# Editing a minibinder against a Silvibacterium GyrI-like protein

The target is a GyrI-like domain-containing protein from Silvibacterium.

Target sequence: MLGADFSRETCMNLTPEFEAVSRPATHFVFLEARGPFAETAAPLWKALPPLLPGIEPPAILEFLGLSGMDKEKSGDEAMIYQAGVSLTMEPTGLPGAMKYRLVPAGRYARFVLTGSYTQIGQAFDFAFKTLGEKQTALRPEFCVENYLNDPRTTPEAELKTELLIPIA

Starting binder: MSELIKKLLEIFDEYYEQNPLYFAYRLGEFIREYRGDDDDDFPPSFLSSRGTRFAFELAKILKALRENPGDPELQEKAESLFEEFISQ

This is the structural model for those sequences.
């Protein structure tokens, strides 16, 4: 067995290299909050499901968390988290609390985390380290978490989260 | 201008416009190096904790400093913020 390094690798199951993928422009409907991502994400994800039946038409594809900065702000007010869903088409109706935007098409570095959502922050640290070692140019767009399976029916150790970092 | 401020500005210039979260990550790496310890507990993820708040506060000061290079009050503010953060 490997020493301390093996222990850290065994605790986080993340693809060790990224795949560069292209995503089309994405119809995204969401709830938004400002503040530390760990503090804002959970309440938004809790608030989201009761609103989903109000989306017209019912065309949900993906469950996405988007993270970024408002460059005109600082500290907590600069941190933006958006919890939402992608749709096959622009919605014609939304609950009043939800917002819509078209996320621009572009390239992303793709990593897949298997395991607890508590590891997502560490996974992003690893992803940024990997991109830096490969001298990959980034885009200033929001980073994306795509929740690939349903946490209500999936054992924690089998949860899969696609991490997408915008690249040039 | 102090060596600390020069280094912080280099990190800002290199990474902030690429992606602000990447800037926060790179700042965290610099802080680990600056402290000179191998402690993996500082902090386990810079992006999910008080580190991101610090990075975005510091970015505002560094942006102002780029608009007013050599401003001694901005340099002192950045140094004080940095030293306060790493002493916690």
């Amino acid at each position: 067995m490997l020493g301390a390094d093996f222990s850290r690798e065994t605790c986080m199951n993340l693809t060790p290299e990224f795949e560069a993928v292209s995503r089309p422009a994405t119809h995204f409907v969401f709830l938004e909050a400002r503040g530390p991502f760990a503090e804002t994400a959970a309440p938004l994800w809790k608030a989201l499901p009761p609103l989903l039946p109000g989306i017209e038409p019912p065309a949900i594809l993906e469950f996405l968390g988007l993270s970024g900065m408002d460059k005109e702000k600082s500290g907590d007010e600069a941190m933006i988290y958006q919890a939402g869903v992608s749709l096959t088409m622009e919605p014609t109706g939304l609950p009043g609390a939800m917002k819509y935007r078209l996320v621009p098409a572009g390239r992303y570095a793709r990593f897949v985390l298997t395991g607890s959502y508590t590891q997502i922050g560490q996974a992003f640290d690893f992803a940024f380290k990997t991109l830096g070692e490969k001298q990959t140019a980034l885009r200033p767009e929001f980073c994306v978490e795509n929740y690939l399976n349903d946490p209500r029916t999936t054992p924690e150790a089998e949860l899969k989260t696609e991490l997408l970092i915008p690249i040039a | 201008m102090s060596e600390l401020i020069k280094k912080l500005l280099e990190i800002f210039d290199e990474y902030y416009e690429q992606n602000p979260l990447y800037f926060a990550y790179r700042l965290g790496e610099f802080i680990r190096e600056y402290r000179g310890d191998d402690d993996d507990d500082f902090p386990p993820s810079f992006l999910s904790s008080r580190g991101t708040r610090f990075a975005f506060e510091l970015a505002k000061i560094l942006k102002a400093l780029r608009e007013n290079p050599g401003d001694p009050e901005l340099q002192e503010k950045a140094e004080s913020l940095f030293e306060e953060f790493i002493s916690q």

All structures and binding effects described here are computed predictions, not laboratory measurements.

## The binder's loop and neighboring helices

Problem: How does Y22F/L47Y/E57A affect the starting binder?

Solution: Predicted affinity falls sharply. In the binder's loop, L47 lies against target F124 and F128, whereas the larger tyrosine sits by target F37, A38, I120 and G121. Binder F22 keeps the old packing partners despite losing its hydroxyl, and A57 loses target G75. The loop's changed seating may matter, but no edit is isolated.

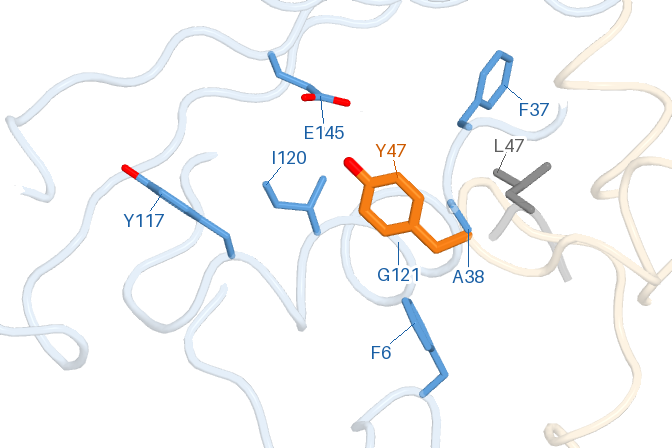
L47Y near target F37, A38, I120 and G121, with the old binder overlaid on the new pose, the old side chain gray, the new orange and target residues blue. The close-ups each come from a single predicted structure, whose polar contacts are dashed; some don't hold up in repeat predictions, and the text doesn't count them.

Problem: What does E17D/P20D/F56M do to the starting binder?

Solution: It is predicted to bind much more weakly. The shorter binder D17 loses the salt bridge to target K71. Binder D20 hydrogen-bonds to the backbone of target M69 but puts a charge beside that nonpolar side chain, a plausible cost. Binder M56 lacks the old ring's contact with target M79.

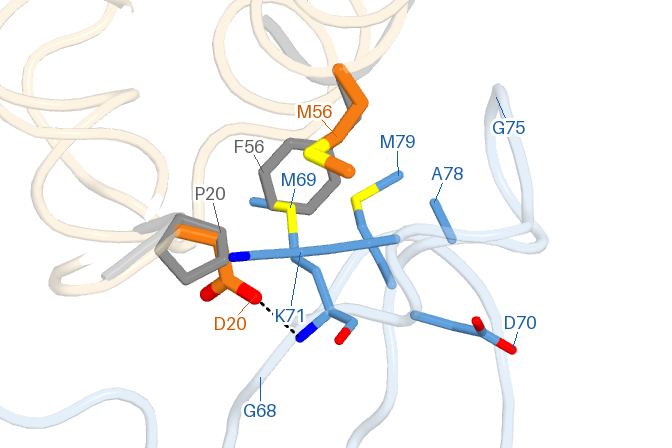
F56M and P20D around target M69, K71, A78 and M79.

Problem: How does L47R/E57K compare with the start?

Solution: Computed binding is about unchanged, so the start remains the current lead. Binder R47 trades packing against target F124 and F128 for a salt bridge to target E145, while binder K57 loses target G75. These changes may offset one another.

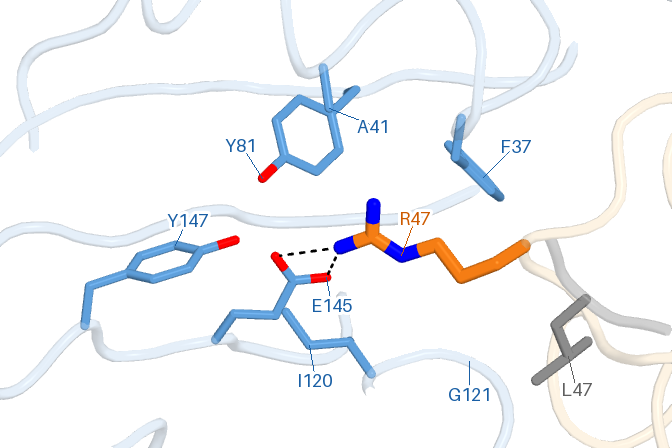
L47R near target G121 and E145, with the old binder overlaid on the new pose.

Problem: What follows from K60G/K63R in the binder's third helix?

Solution: Predicted affinity rises, and this design becomes the current lead. Glycine gives up most contact with target S74. Arginine hydrogen-bonds to the backbone of target K71, a residue the lysine only grazes. Its longer reach and additional donors may explain the gain.

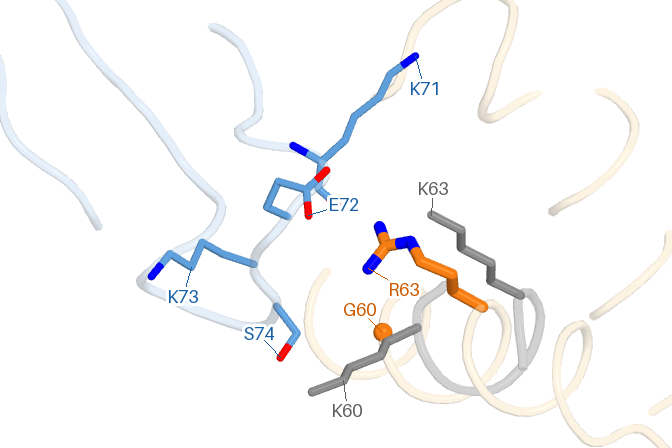
K63R and K60G beside target K71, E72, K73 and S74.

## Around target F37, F124 and F128

Problem: How does the current lead respond to L21M/Y22L/L47F?

Solution: Computed binding goes down steeply. On the binder's second helix, M21 retains target F37 and F128 but loses S67 and C143, suggesting that unbranched methionine fits this pocket less snugly. Binder L22 and F47 keep their predecessors' partners, though their altered shapes could also contribute.

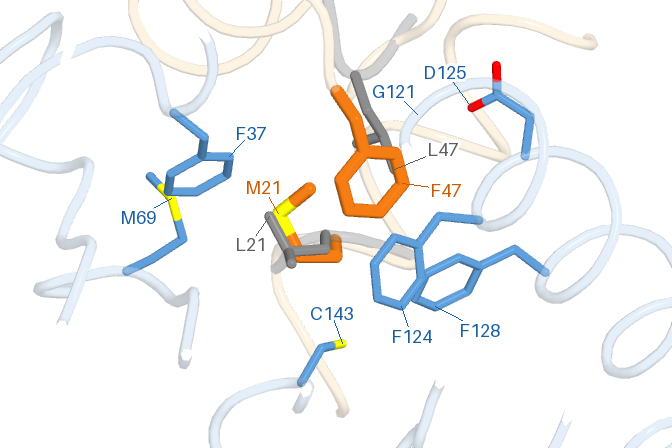
L47F and L21M among target F37, F124, F128 and C143.

Problem: What is the effect of L21Y/E57S?

Solution: The pair is expected to hurt considerably. Binder Y21 reaches target G68 and M69, hydrogen-bonding to the G68 backbone, but leaves target S67 and C143. The ring may be too bulky for leucine's place. Binder position 57 only skims target G75 either way.

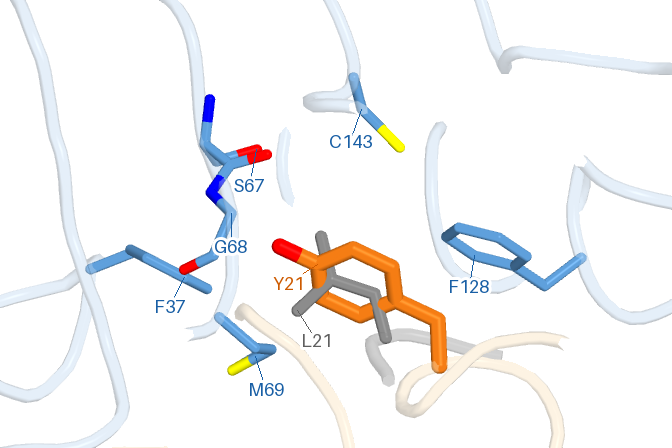
L21Y among target F37, S67, G68, M69, F128 and C143.

Problem: Where does Y16I/P20I/S45R take the design?

Solution: It is strongly disfavored by the calculation, which finds no reliable bound arrangement. In the current lead, Y16 touches target K71, P20 touches target M69, and S45 hydrogen-bonds to target G121 and D125. Arginine might crowd serine's site, but there are no trustworthy new contacts to support an explanation.

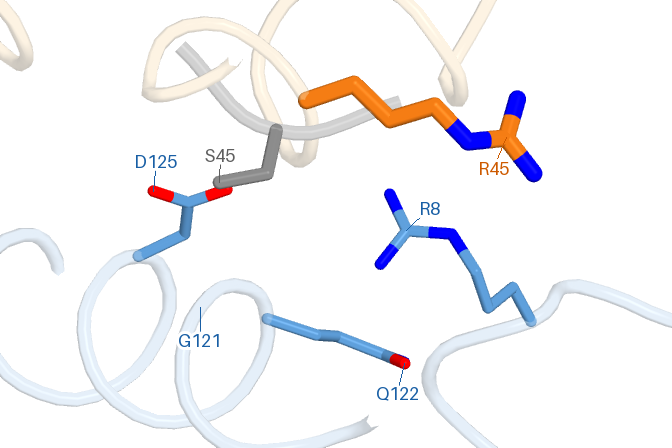
S45R with target R8, G121, Q122 and D125.

Problem: How does Y16F/I31A/L47R fare?

Solution: This design is predicted to bind more tightly and becomes the current lead. Binder F16 adds target M69 to its K71 contact, while binder position 31 has no lasting contact before or after. Binder R47 leaves target F128 but lies along F37, G121 and F124, hydrogen-bonds to S67 and pairs with E145. Arginine's hydrocarbon stem and charged tip seem suited to this mixed surface, although the neutral L47R/E57K design cautions against crediting it alone.

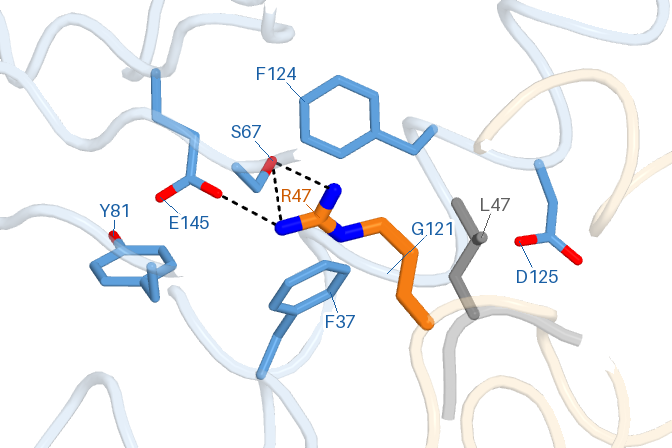
L47R among target F37, S67, G121, F124 and E145.

## The target's flanking loops

Problem: What does Q18L/E57Y/G60A change?

Solution: Predicted affinity holds about steady, and the edits are not kept. Leucine cannot reproduce glutamine's hydrogen bond to the backbone of target L138. Binder Y57 perhaps compensates by contacting target G75 and M79 and hydrogen-bonding to D76. Binder A60, like glycine, hardly meets target S74.

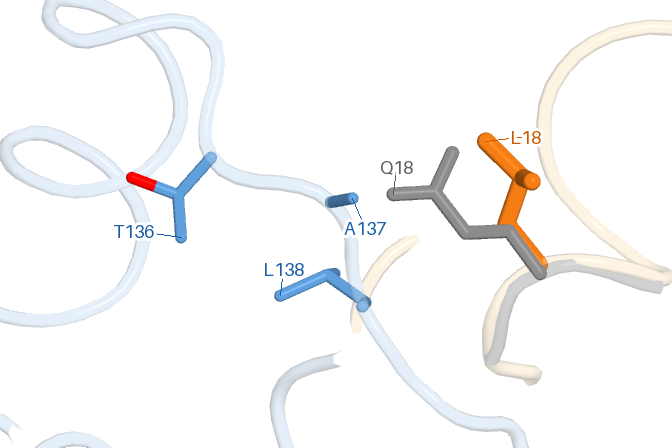
Q18L beside target T136, A137 and L138.

Problem: How does the calculation treat E17Y/N19D/S49L?

Solution: Computed binding drops a long way. Binder N19 hydrogen-bonds to the backbone of target R139 and E141; aspartate loses these bonds, probably because it lacks the amide donor. Binder Y17 also forfeits the salt bridge to target K71, and binder L49 touches target E39 without serine's hydrogen bond. Any of these polar losses could contribute.

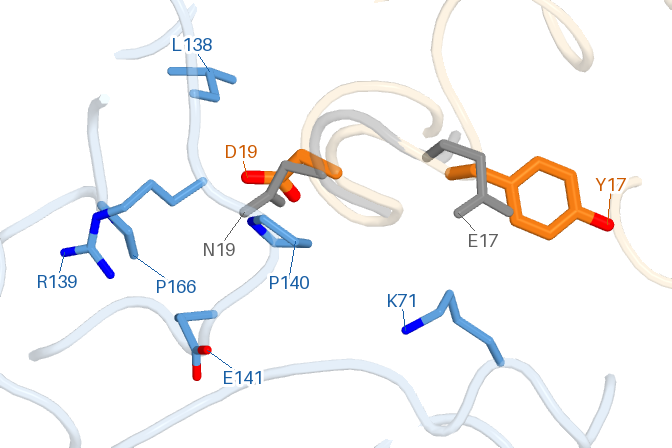
N19D and E17Y near target K71, L138, R139, P140 and E141.

Problem: What comes of Y15S/T52G/I86V?

Solution: The edits are expected to help, and all pass into the current lead. Binder positions 15 and 86 have no persistent target contact, and G52 gives up most of threonine's packing against target F37 and M79. Meanwhile, binder F46 gains target F37, and binder R47 forms a backbone hydrogen bond with target A38. Removing threonine's side chain may let the loop settle, though that edit is not tested alone.

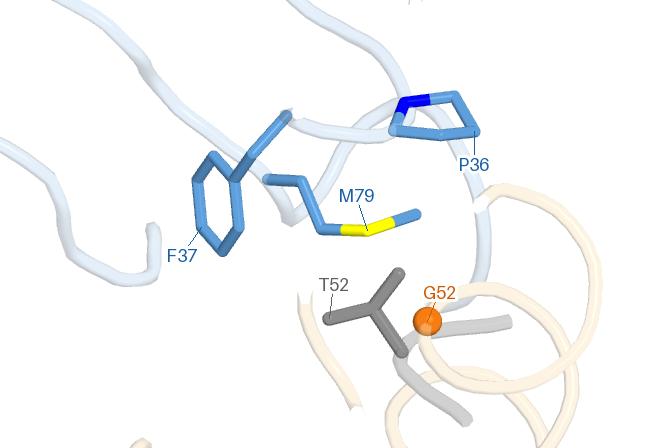
T52G beside target P36, F37 and M79.

## The aromatic patch and its rim

Problem: What happens with Y22G/R47L/F56L?

Solution: Predicted affinity falls far below the current lead's. Glycine removes the ring that covers target F128, G132 and L138. Binder L47 loses the salt bridge to target E145 and the backbone bond to A38, while binder L56 loses target G75. With several sites disturbed, the cost cannot be assigned to one.

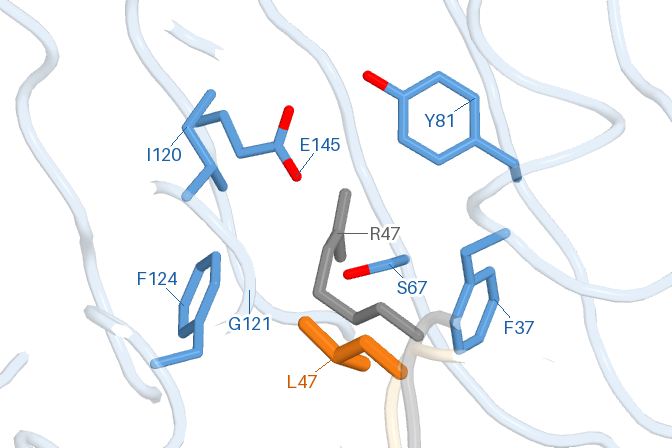
R47L among target F37, I120, G121, F124 and E145.

Problem: How does Q18K/F46Y/S49T compare with the current lead?

Solution: It is predicted to bind about equally and is not adopted. Binder K18 loses the hydrogen bond to target L138, and binder Y46 keeps target F37 and F128 but not F124. Threonine preserves serine's hydroxyl and its bond to target E39, which may explain its tolerance.

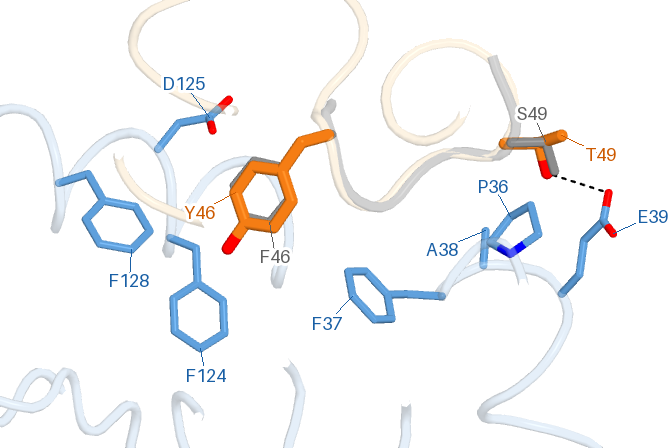
F46Y and S49T near target P36, F37, E39, F124 and F128.

Problem: What is the result of E17D/L21N/R63K?

Solution: Computed binding hardly moves, and the current lead stands. Binder N21, close to leucine in size, loses target F37 but retains F128 and C143 and hydrogen-bonds to the S67 backbone. Fit may therefore matter more here than hydrophobicity. Binder K63 keeps the backbone bond to target K71 but not K73, and binder position 17 stays marginal.

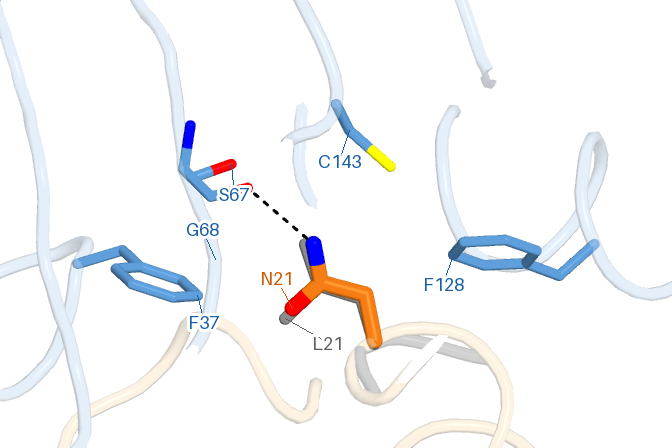
L21N among target F37, S67, F128 and C143.

Problem: What does F16M/E17D do in the binder's first helix?

Solution: The calculation shows no clear preference, so neither edit is kept. Methionine maintains nonpolar contact with target M69 while losing K71. Binder E17 already lacks its salt bridge in the current lead, so shortening it probably costs little.

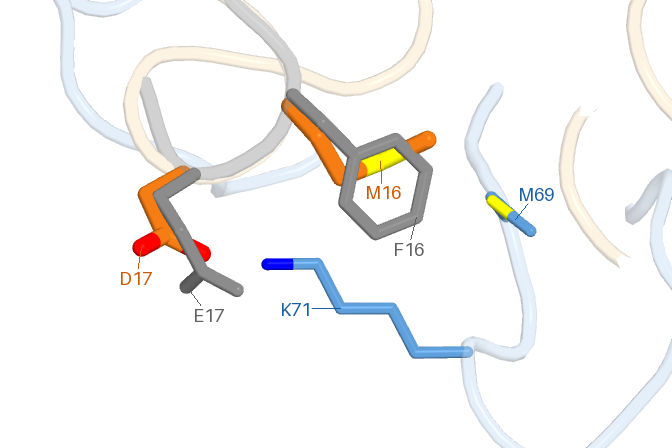
F16M and E17D beside target M69 and K71.

Problem: How does P20V/S49N/E57R turn out?

Solution: Predicted affinity is similar, leaving the current lead in place. Binder V20 still lies against target M69, and binder N49 preserves the hydrogen bond to target E39. Binder R57 adds a salt bridge to target D76, perhaps offset by packing lost elsewhere.

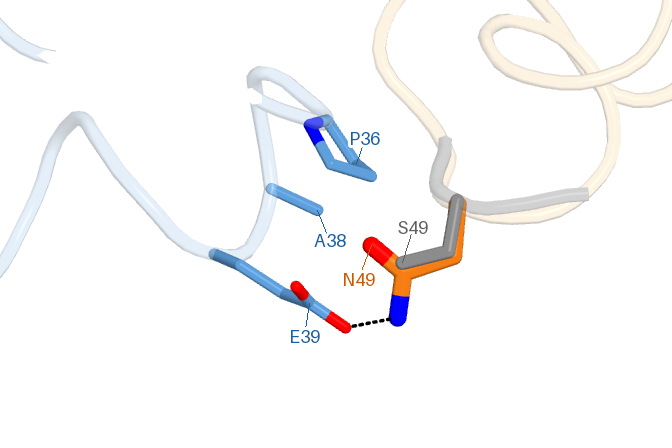
S49N near target P36, A38 and E39.

Problem: What effect does L21I/Y25I/E57W have?

Solution: The design is predicted to bind more weakly. Binder I21 loses target F37, and binder I25 loses target K129, while W57 rests against target G75. Isoleucine branches close to the backbone, which may suit the second helix and its packing less well.

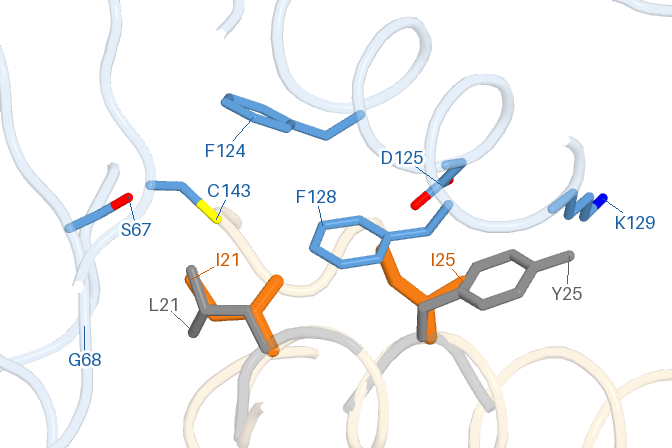
L21I and Y25I near target S67, D125, F128, K129 and C143.

Problem: Where does Y25W/R47H stand against the current lead?

Solution: Computed binding stays about level, and the edits are not retained. Binder W25 keeps target D125, F128 and K129 and adds a hydrogen bond to the D125 backbone. Binder H47 loses the salt bridge to target E145 but preserves most packing and the backbone bond to target A38. Either the bridge is dispensable or tryptophan compensates.

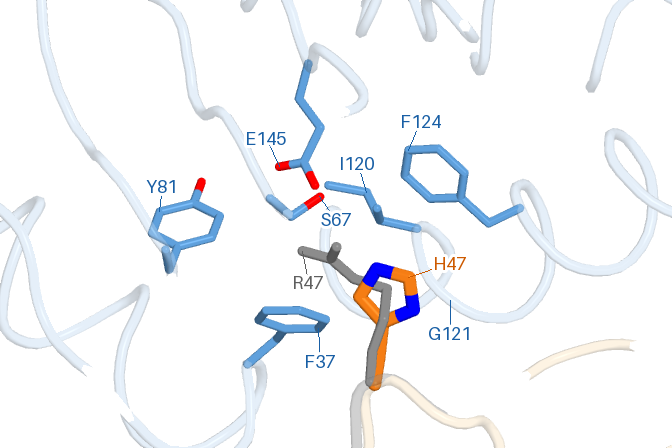
R47H among target F37, G121, F124 and E145.

## The whole interface

The best design combines K60G/K63R, Y16F/I31A/L47R and Y15S/T52G/I86V. It is predicted to bind far more tightly than the start, with a confidently modelled interface.

Final binder: MSELIKKLLEIFDESFEQNPLYFAYRLGEFAREYRGDDDDDFPPSFRSSRGGRFAFELAGILRALRENPGDPELQEKAESLFEEFVSQ

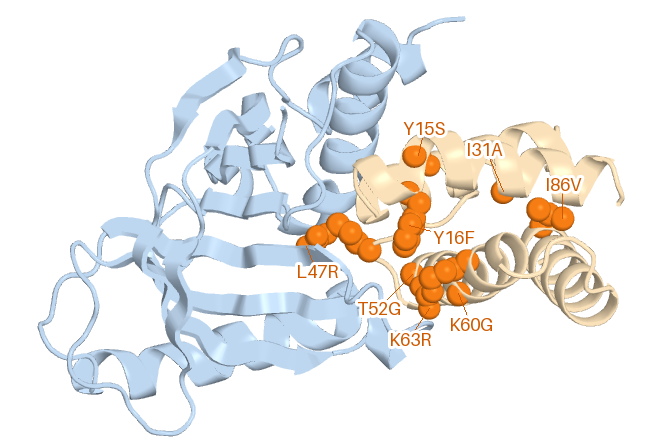
The final complex, with the target pale blue, the binder pale orange and side chains that differ from the start as orange spheres.

The predictions favor covering target F37, F124 and F128 with binder positions 21, 22, 25, 46 and 47. They suggest a leucine-sized residue at 21, tyrosine at 22, and aromatic rings at 25 and 46. Position 47 suits arginine or histidine, which combine packing with polarity.

Around this center, favored binders have nonpolar residues at 16 and 20 and phenylalanine at 56 against target M69. They keep asparagine at 19 for the backbone of target R139 and E141, a hydrogen-bond donor at 49 for target E39, glycine at 52, and a basic residue at 63 for the backbone of target K71.

The calculation disfavors designs with methionine, tyrosine or isoleucine at binder position 21, aspartate at 19 or 20, or a replacement for Y22. Because these edits always come with others, they are cautions rather than isolated causes.